# Mutating a minibinder against a Unionidae Spaetzle domain-containing protein

The target was a Spaetzle domain-containing protein from Unionidae.

Target sequence: MTYNQLARKSDGDNMPISDVLWVLLTLLLYVNRVIDSLSSDRIKVLKTILAKERLLGGRDKRGKFHDNDSNAGFDCCPTVLERISPLGGLSRDGKLLQLYRDTNTVQKFYEKSCAPDYSYAPCRFINQTVYESRCVQQFTYMYAIVKDFNVTQPFRVDYIKVKSGCTCKVLRERAMEM

Starting binder: MSDKEKLMEEVMELAKELSNSPEGEKDLNVLIELADEKDFPYMPNLKALIKFVAREYIAKIKARQ

Modelled complex:
């Protein structure tokens, strides 16, 4: 059997069946190799993004750095840091949200509240005869797994309002004696 | 925007991108496994958030099949 006889037998297809199968096989192998490479690259991206969480400690000073450095200064509005596990929270619109919870999942937040004696009180280190000042509770929004309170609906990722510090506001300079 | 908020947005965008790929379900399951393996002391809810988002997209992929 000669090559020309095989070619004539396959004239209707432009290529012999064995050549078509070989091309399809090599194409499948190439596609699988490309898919595996893309999956590996995506896993690297996943690991890189998750590793960024570790870096947040340096920026937040892990809570300890704000309290431990005597050369860093003192807060005009002292705060209390508390780790909480709330069952409810407020949306950006002020609506009550229910936080998801099960036996394996408890959603926790670090809240930074104005210290009890300083909520809306005059700021430390501000001369009250010269300036009117107040310590004001700050808020931020944090992602959580929530749904609307008293509504049958699936849970979603959305924001809840969280206490995020205490800021001194100087409201005005008082009149000076001449 | 806070750094914590930015990080969660990166995770959500990545999960969305993975869900549109041919091997999305496989990659989203890897994301869940990585989240379970790691400890997140500065964002304690990150584990739960990642797993929730990934599972939602896996469900969307399965609904299309």
């Amino acid at each position: 059997m000669t090559y020309n006889q095989l070619a004539r037998k396959s004239d209707g297809d432009n290529m012999p069946i064995s050549d078509v199968l070989w091309v399809l096989l090599t194409l499948l192998l190439y596609v699988n190799r490309v898919i595996d490479s893309l999956s590996s690259d995506r896993i690297k991206v996943l690991k890189t993004i998750l590793a960024k969480e570790r870096l947040l400690g340096g920026r937040d000073k892990r809570g300890k750095f704000h309290d431990n450095d005597s050369n860093a200064g003192f807060d005009c509005c002292p705060t209390v840091l508390e780790r909480i596990s709330p069952l409810g929270g407020l949306s950006r619109d002020g609506k009550l949200l229910q936080l998801y919870r099960d036996t394996n999942t408890v959603q926790k937040f670090y809240e930074k509240s104005c210290a009890p004696d300083y909520s809306y009180a005059p700021c430390r280190f501000i001369n009250q005869t010269v300036y009117e000042s107040r310590c004001v509770q700050q808020f931020t929004y944090m992602y959580a797994i929530v749904k609307d309170f008293n509504v049958t609906q699936p849970f979603r990722v959305d924001y809840i309002k969280v206490k995020s510090g205490c800021t001194c506001k100087v409201l005005r300079e008082r009149a000076m004696e001449m | 925007m806070s750094d914590k908020e930015k990080l969660m947005e990166e995770v959500m965008e990545l999960a969305k991108e993975l869900s549109n790929s041919p091997e999305g379900e496989k990659d989203l399951n890897v994301l869940i496994e990585l989240a379970d393996e790691k400890d997140f002391p500065y964002m304690p809810n990150l584990k739960a958030l990642i797993k929730f988002v990934a599972r939602e997209y896996i469900a969307k992929i399965k609904a299309r099949q």

All structures and binding effects described here were predicted by computation, and none was measured.

## Contacts with the target's helix and strands

Round 1 paired M8->Y with M43->Y. In the binder's first helix, M8 lay against target Y143, while M43, in a loop, touched target E53 and L56 and hydrogen-bonded to E53 through its backbone. Predicted binding was much weaker, and the starting design remained the incumbent. The model could not place the variant reliably. A rigid ring may not fit where a flexible methionine did, though either mutation could have been responsible.

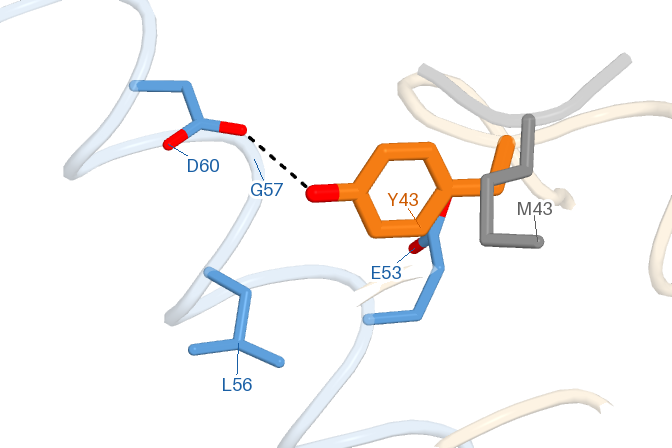
M43->Y near target E53, L56, G57 and D60, with the old side chain gray, the new one orange and target residues blue. Throughout, dashed lines are the polar contacts of just the one model drawn; a bond that most other predictions lack is treated as absent in the text.

Round 2 combined M12->G and F52->W. Binder M12 also rested on target Y143, and F52, in the third helix, sat among target I145, F155, R156 and V157. By the model, the variant was far less likely to bind, and it had no dependable pose. Glycine removes a side chain and tends to loosen helices, while tryptophan may have overfilled a largely hydrophobic site.

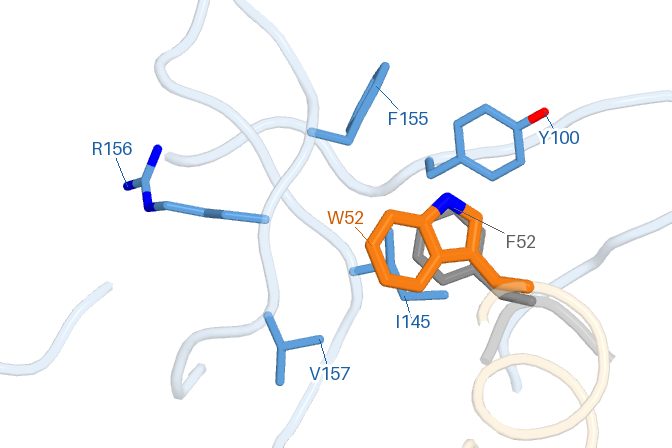
F52->W among target Y100, I145, F155, R156 and V157.

Round 3 tested E5->I alone, replacing a first-helix glutamate that touched and hydrogen-bonded to target Y159. The modelled interface deteriorated sharply, leaving no trustworthy placement. An isoleucine side chain cannot hydrogen-bond, which suggested that nonpolar contact alone was insufficient beside this tyrosine.

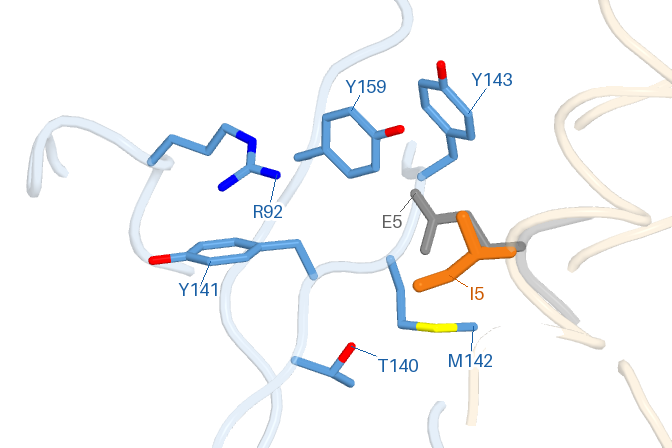
E5->I beside target Y143, Y159 and nearby residues.

Round 4 introduced D3->E and A48->P. Near the binder's N-terminus, D3 touched target L56 and formed a salt bridge with R59; A48, early in the third helix, only grazed target T105 and I145. Predicted binding was much stronger, and this variant became the incumbent. E3 kept the L56 contact without the salt bridge, and P48 made the same faint contacts as alanine. Elsewhere, binder K4 left target L56 and binder E23 left target I35. These contacts did not explain the gain. Proline may have stiffened the start of its helix, but neither mutation was tested alone.

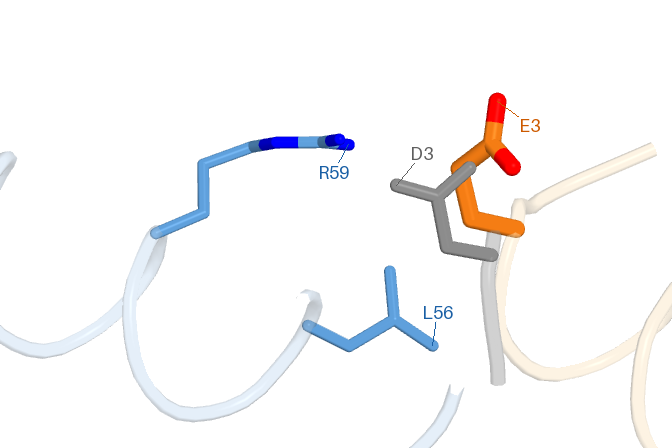
D3->E next to target L56 and R59.

## The binder's loops and the start of its third helix

Round 5 changed two loop residues with S21->R and F40->Y. S21 had brushed target R42, and F40 had leaned on target L50 and E53. The pair was computed to be highly unfavorable, and no convincing complex emerged. The new arginine may have been repelled by R42, or the added hydroxyl may have been poorly accommodated near L50.

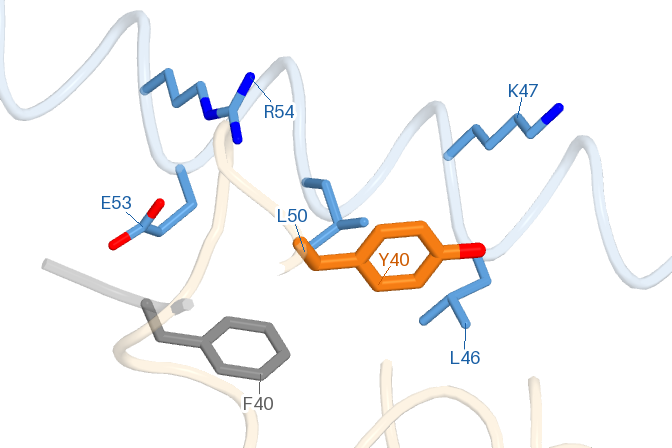
F40->Y near target L46, L50, E53 and R54, with the variant overlaid on the earlier pose.

In round 6 the mutation was N45->D, near the start of the third helix. N45 touched target Q107 and F109 and hydrogen-bonded to Q107 and to the backbones of K108 and Y143. Predicted binding fell steeply, with no reliable pose. Aspartate has nearly the same shape as asparagine but is charged and lacks its donor NH2 group, so the site probably depended on the neutral amide.

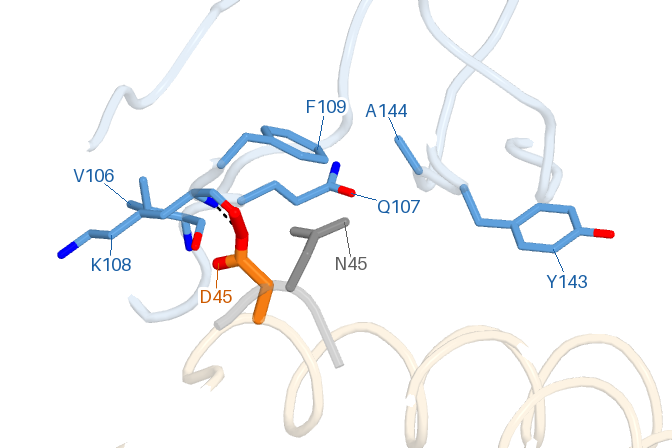
N45->D among target Q107, K108, F109 and Y143.

Round 7 made the adjacent loop mutations Y42->E and M43->D. Both original residues touched target E53 and hydrogen-bonded to it through their backbones, and Y42 also reached target R54, G57 and K61. The model rated binding far less likely and found no settled arrangement. Placing acidic side chains beside E53 could have caused repulsion, in addition to sacrificing the packing of the larger residues.

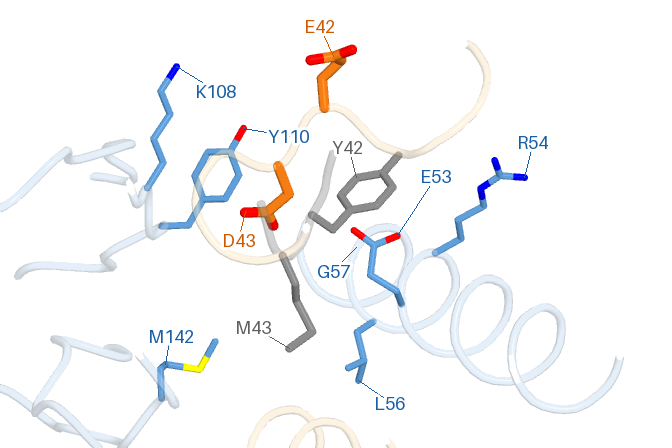
Y42->E and M43->D around target E53, R54, L56 and G57, with the variant superimposed on the earlier pose.

## The binder's first helix and flanking loops

Round 8 brought together V11->T and L18->F in the first helix. V11 had made slight contact with target I49, and L18 had lain against target R42. The modelled interface deteriorated greatly. The binder shifted, putting T11 against target V23 and F18 against target T26 and L29, while binder L46 lost target E53. Added polarity at one position or added bulk at the other may have disfavored the original placement.

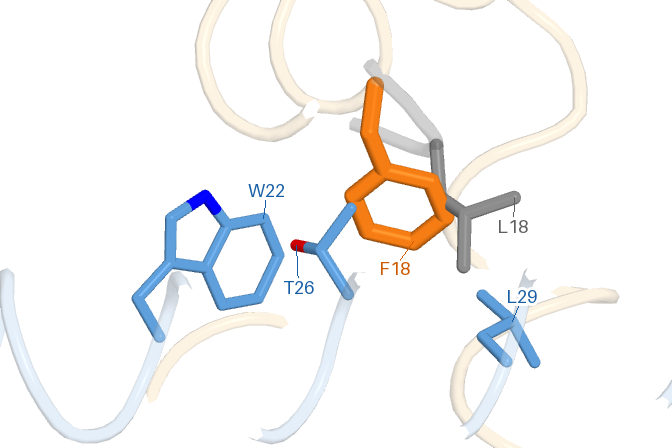
L18->F near target W22, T26 and L29, with the old binder overlaid on the new pose.

Round 9 tried E10->F with Y42->H. Binder E10 formed a salt bridge with target K52, and Y42 spanned target E53, R54, G57 and K61. Predicted binding was far weaker. In a shifted pose, F10 met target R42, V45 and L46, while H42 retained the backbone hydrogen bond and contact with E53 and G57 only. Binder L7 lost target K52 and E53, although binder V11 and L14 gained contacts with target L46 and R42, respectively. The missing salt bridge or the smaller ring could explain the decline. Both replacements of Y42 were consistent with a need for its broad surface, but neither isolated it.

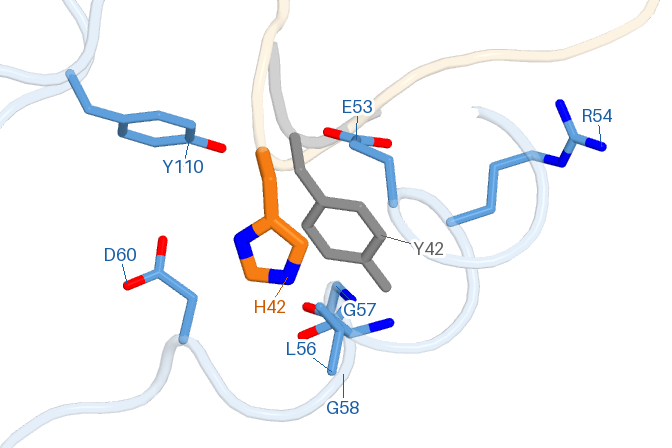
Y42->H beside target E53, R54, L56 and G57.

Round 10 examined E9->I. This first-helix glutamate touched target Y143 and hydrogen-bonded to both Y143 and Y159. The mutation was computed to be strongly unfavorable and yielded no credible pose. As at position 5, the likely cost was removing a hydrogen-bond acceptor from beside the target's tyrosines.

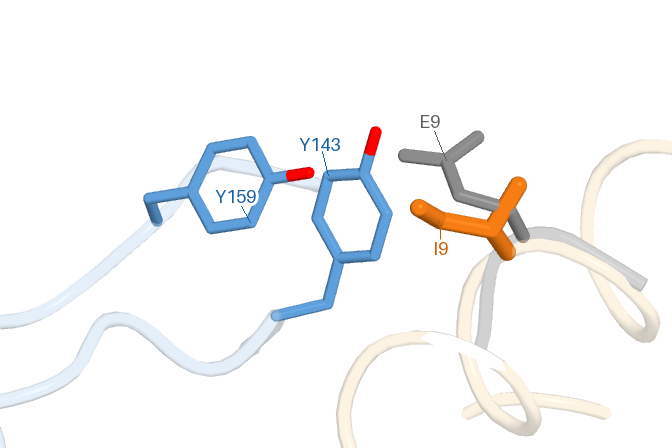
E9->I beside target Y143 and Y159.

Round 11 reversed a charge with E23->K, in the loop after the first helix, where E23 only skimmed target I35. The variant was much less likely to bind, by the model, and its position was uncertain. So faint a contact did not account for this, though altered electrostatics or loop shape might have.

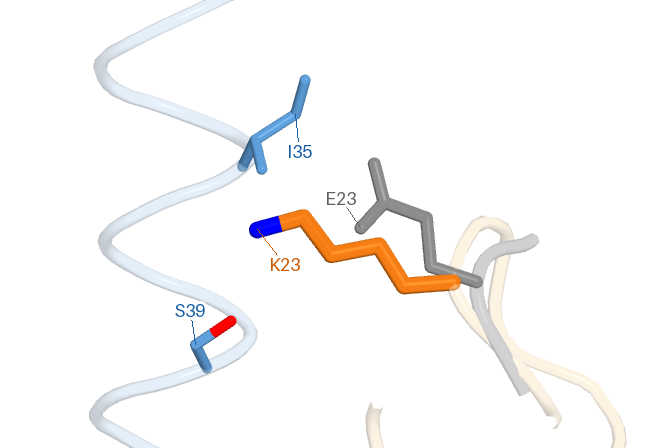
E23->K near target I35 and S39, with the variant laid over the earlier pose.

Round 12 lengthened a loop side chain with D39->E; the aspartate had no persistent contact with the target. Predicted binding was essentially unchanged, and the incumbent was retained. E39 also made no lasting contact, so preserving the charge away from the interface presumably disturbed little.

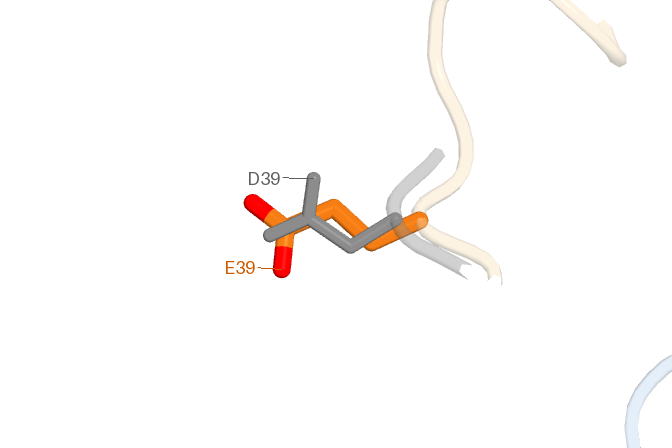
D39->E, with no target residue close enough to be drawn.

## Contacts from each of the binder's helices

Round 13 tested K4->Q near the N-terminus, where the lysine formed a salt bridge with target D60 and touched target M142. The modelled interface improved, and the variant became the incumbent, carrying E3 and P48 with it. Q4 rested on target L56 instead. Binder E5 gained contact with target Y143 and Y159, including a hydrogen bond to Y159, while binder E9 lost its bond to that tyrosine. Binder M8 lost target M142, and M43 lost its packing against target E53. A neutral side chain may have let the helix settle more favorably, outweighing the lost salt bridge.

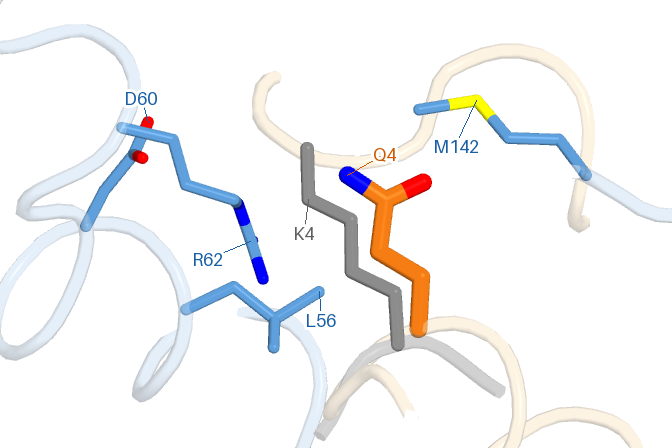
K4->Q among target L56, D60, R62 and M142.

Round 14 made L31->T in the second helix, where the leucine met target L46. Predicted binding weakened greatly. T31 still touched L46, and binder Q4 gained contact with target M142 and hydrogen bonds to the backbones of Y141 and Y143. However, binder E5 lost its packing on target Y159, L7 left target K52, and E9 lost its hydrogen bond to target Y143. Threonine is smaller, more polar and less suited to helices, so poorer local packing may have unsettled the wider interface.

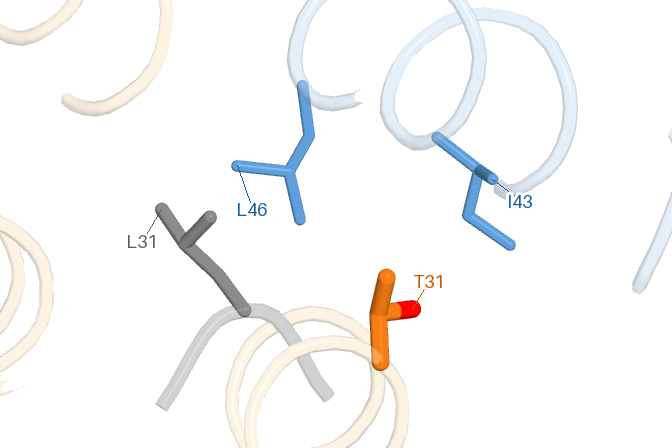
L31->T near target I43 and L46, with the old binder superimposed on the new pose.

Round 15 applied N45->K to the asparagine that touched target Q107 and F109 and hydrogen-bonded to Q107 and the backbones of K108 and Y143. The computed effect was severely unfavorable, with no dependable pose. Together with round 6, this suggested that the site needed a compact, neutral group able to both donate and accept hydrogen bonds.

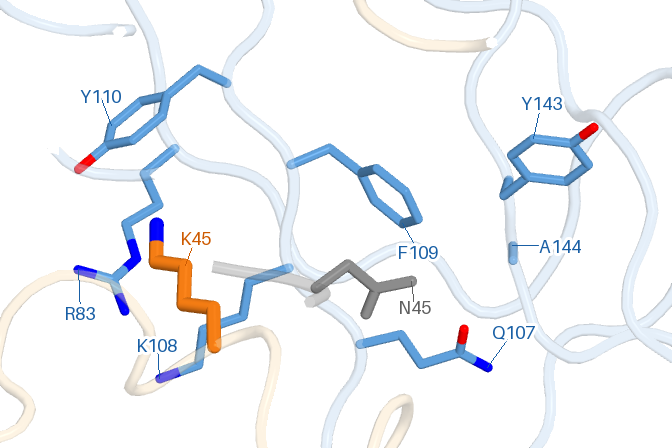
N45->K among target Q107, K108, F109 and Y143, with the variant overlaid on the earlier pose.

## The complex and the target's preferences

The best design was the incumbent from round 13, carrying D3->E, K4->Q and A48->P. Its predicted binding was much stronger than that of the starting design, and its interface was modelled with confidence.

Final binder: MSEQEKLMEEVMELAKELSNSPEGEKDLNVLIELADEKDFPYMPNLKPLIKFVAREYIAKIKARQ

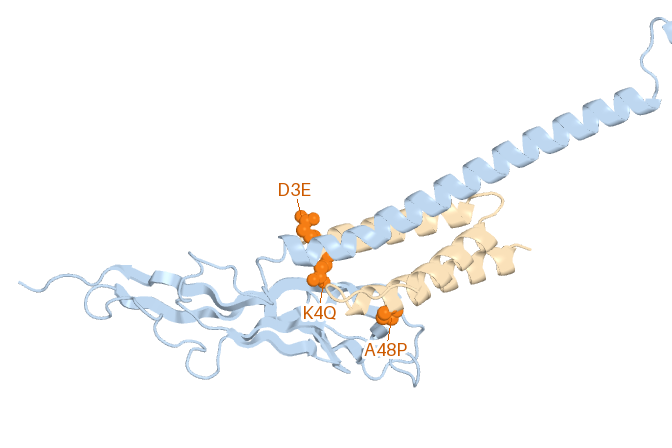
The whole final complex, with the target pale blue, the binder pale orange and side chains that differ from the start as orange spheres.

The predictions favored a binder that covered the target's helical L46, I49, L50 and E53 with nonpolar side chains, supplied by binder L7, L14, L31, L34 and F40. On the target's strands, binder M8, M12, L49 and F52 covered Y143, A144, I145 and V157. Among these binder residues, only L31 was mutated alone, and leucine was preferred over threonine.

The clearest polar preferences were asparagine at binder position 45, facing target Q107 and the nearby backbone, and glutamates at 5 and 9, facing target Y143 and Y159. Glutamine was favored over lysine at position 4, and E3 with P48 was favored as a pair. Paired mutations gave less direct support for keeping E10 opposite target K52, and Y42 and M43 along target E53.

The predictions argued against isoleucine at 5 or 9, either charge at 45, and lysine at 23. More tentatively, they disfavored acidic side chains at 42 and 43 and larger aromatic replacements at existing contacts.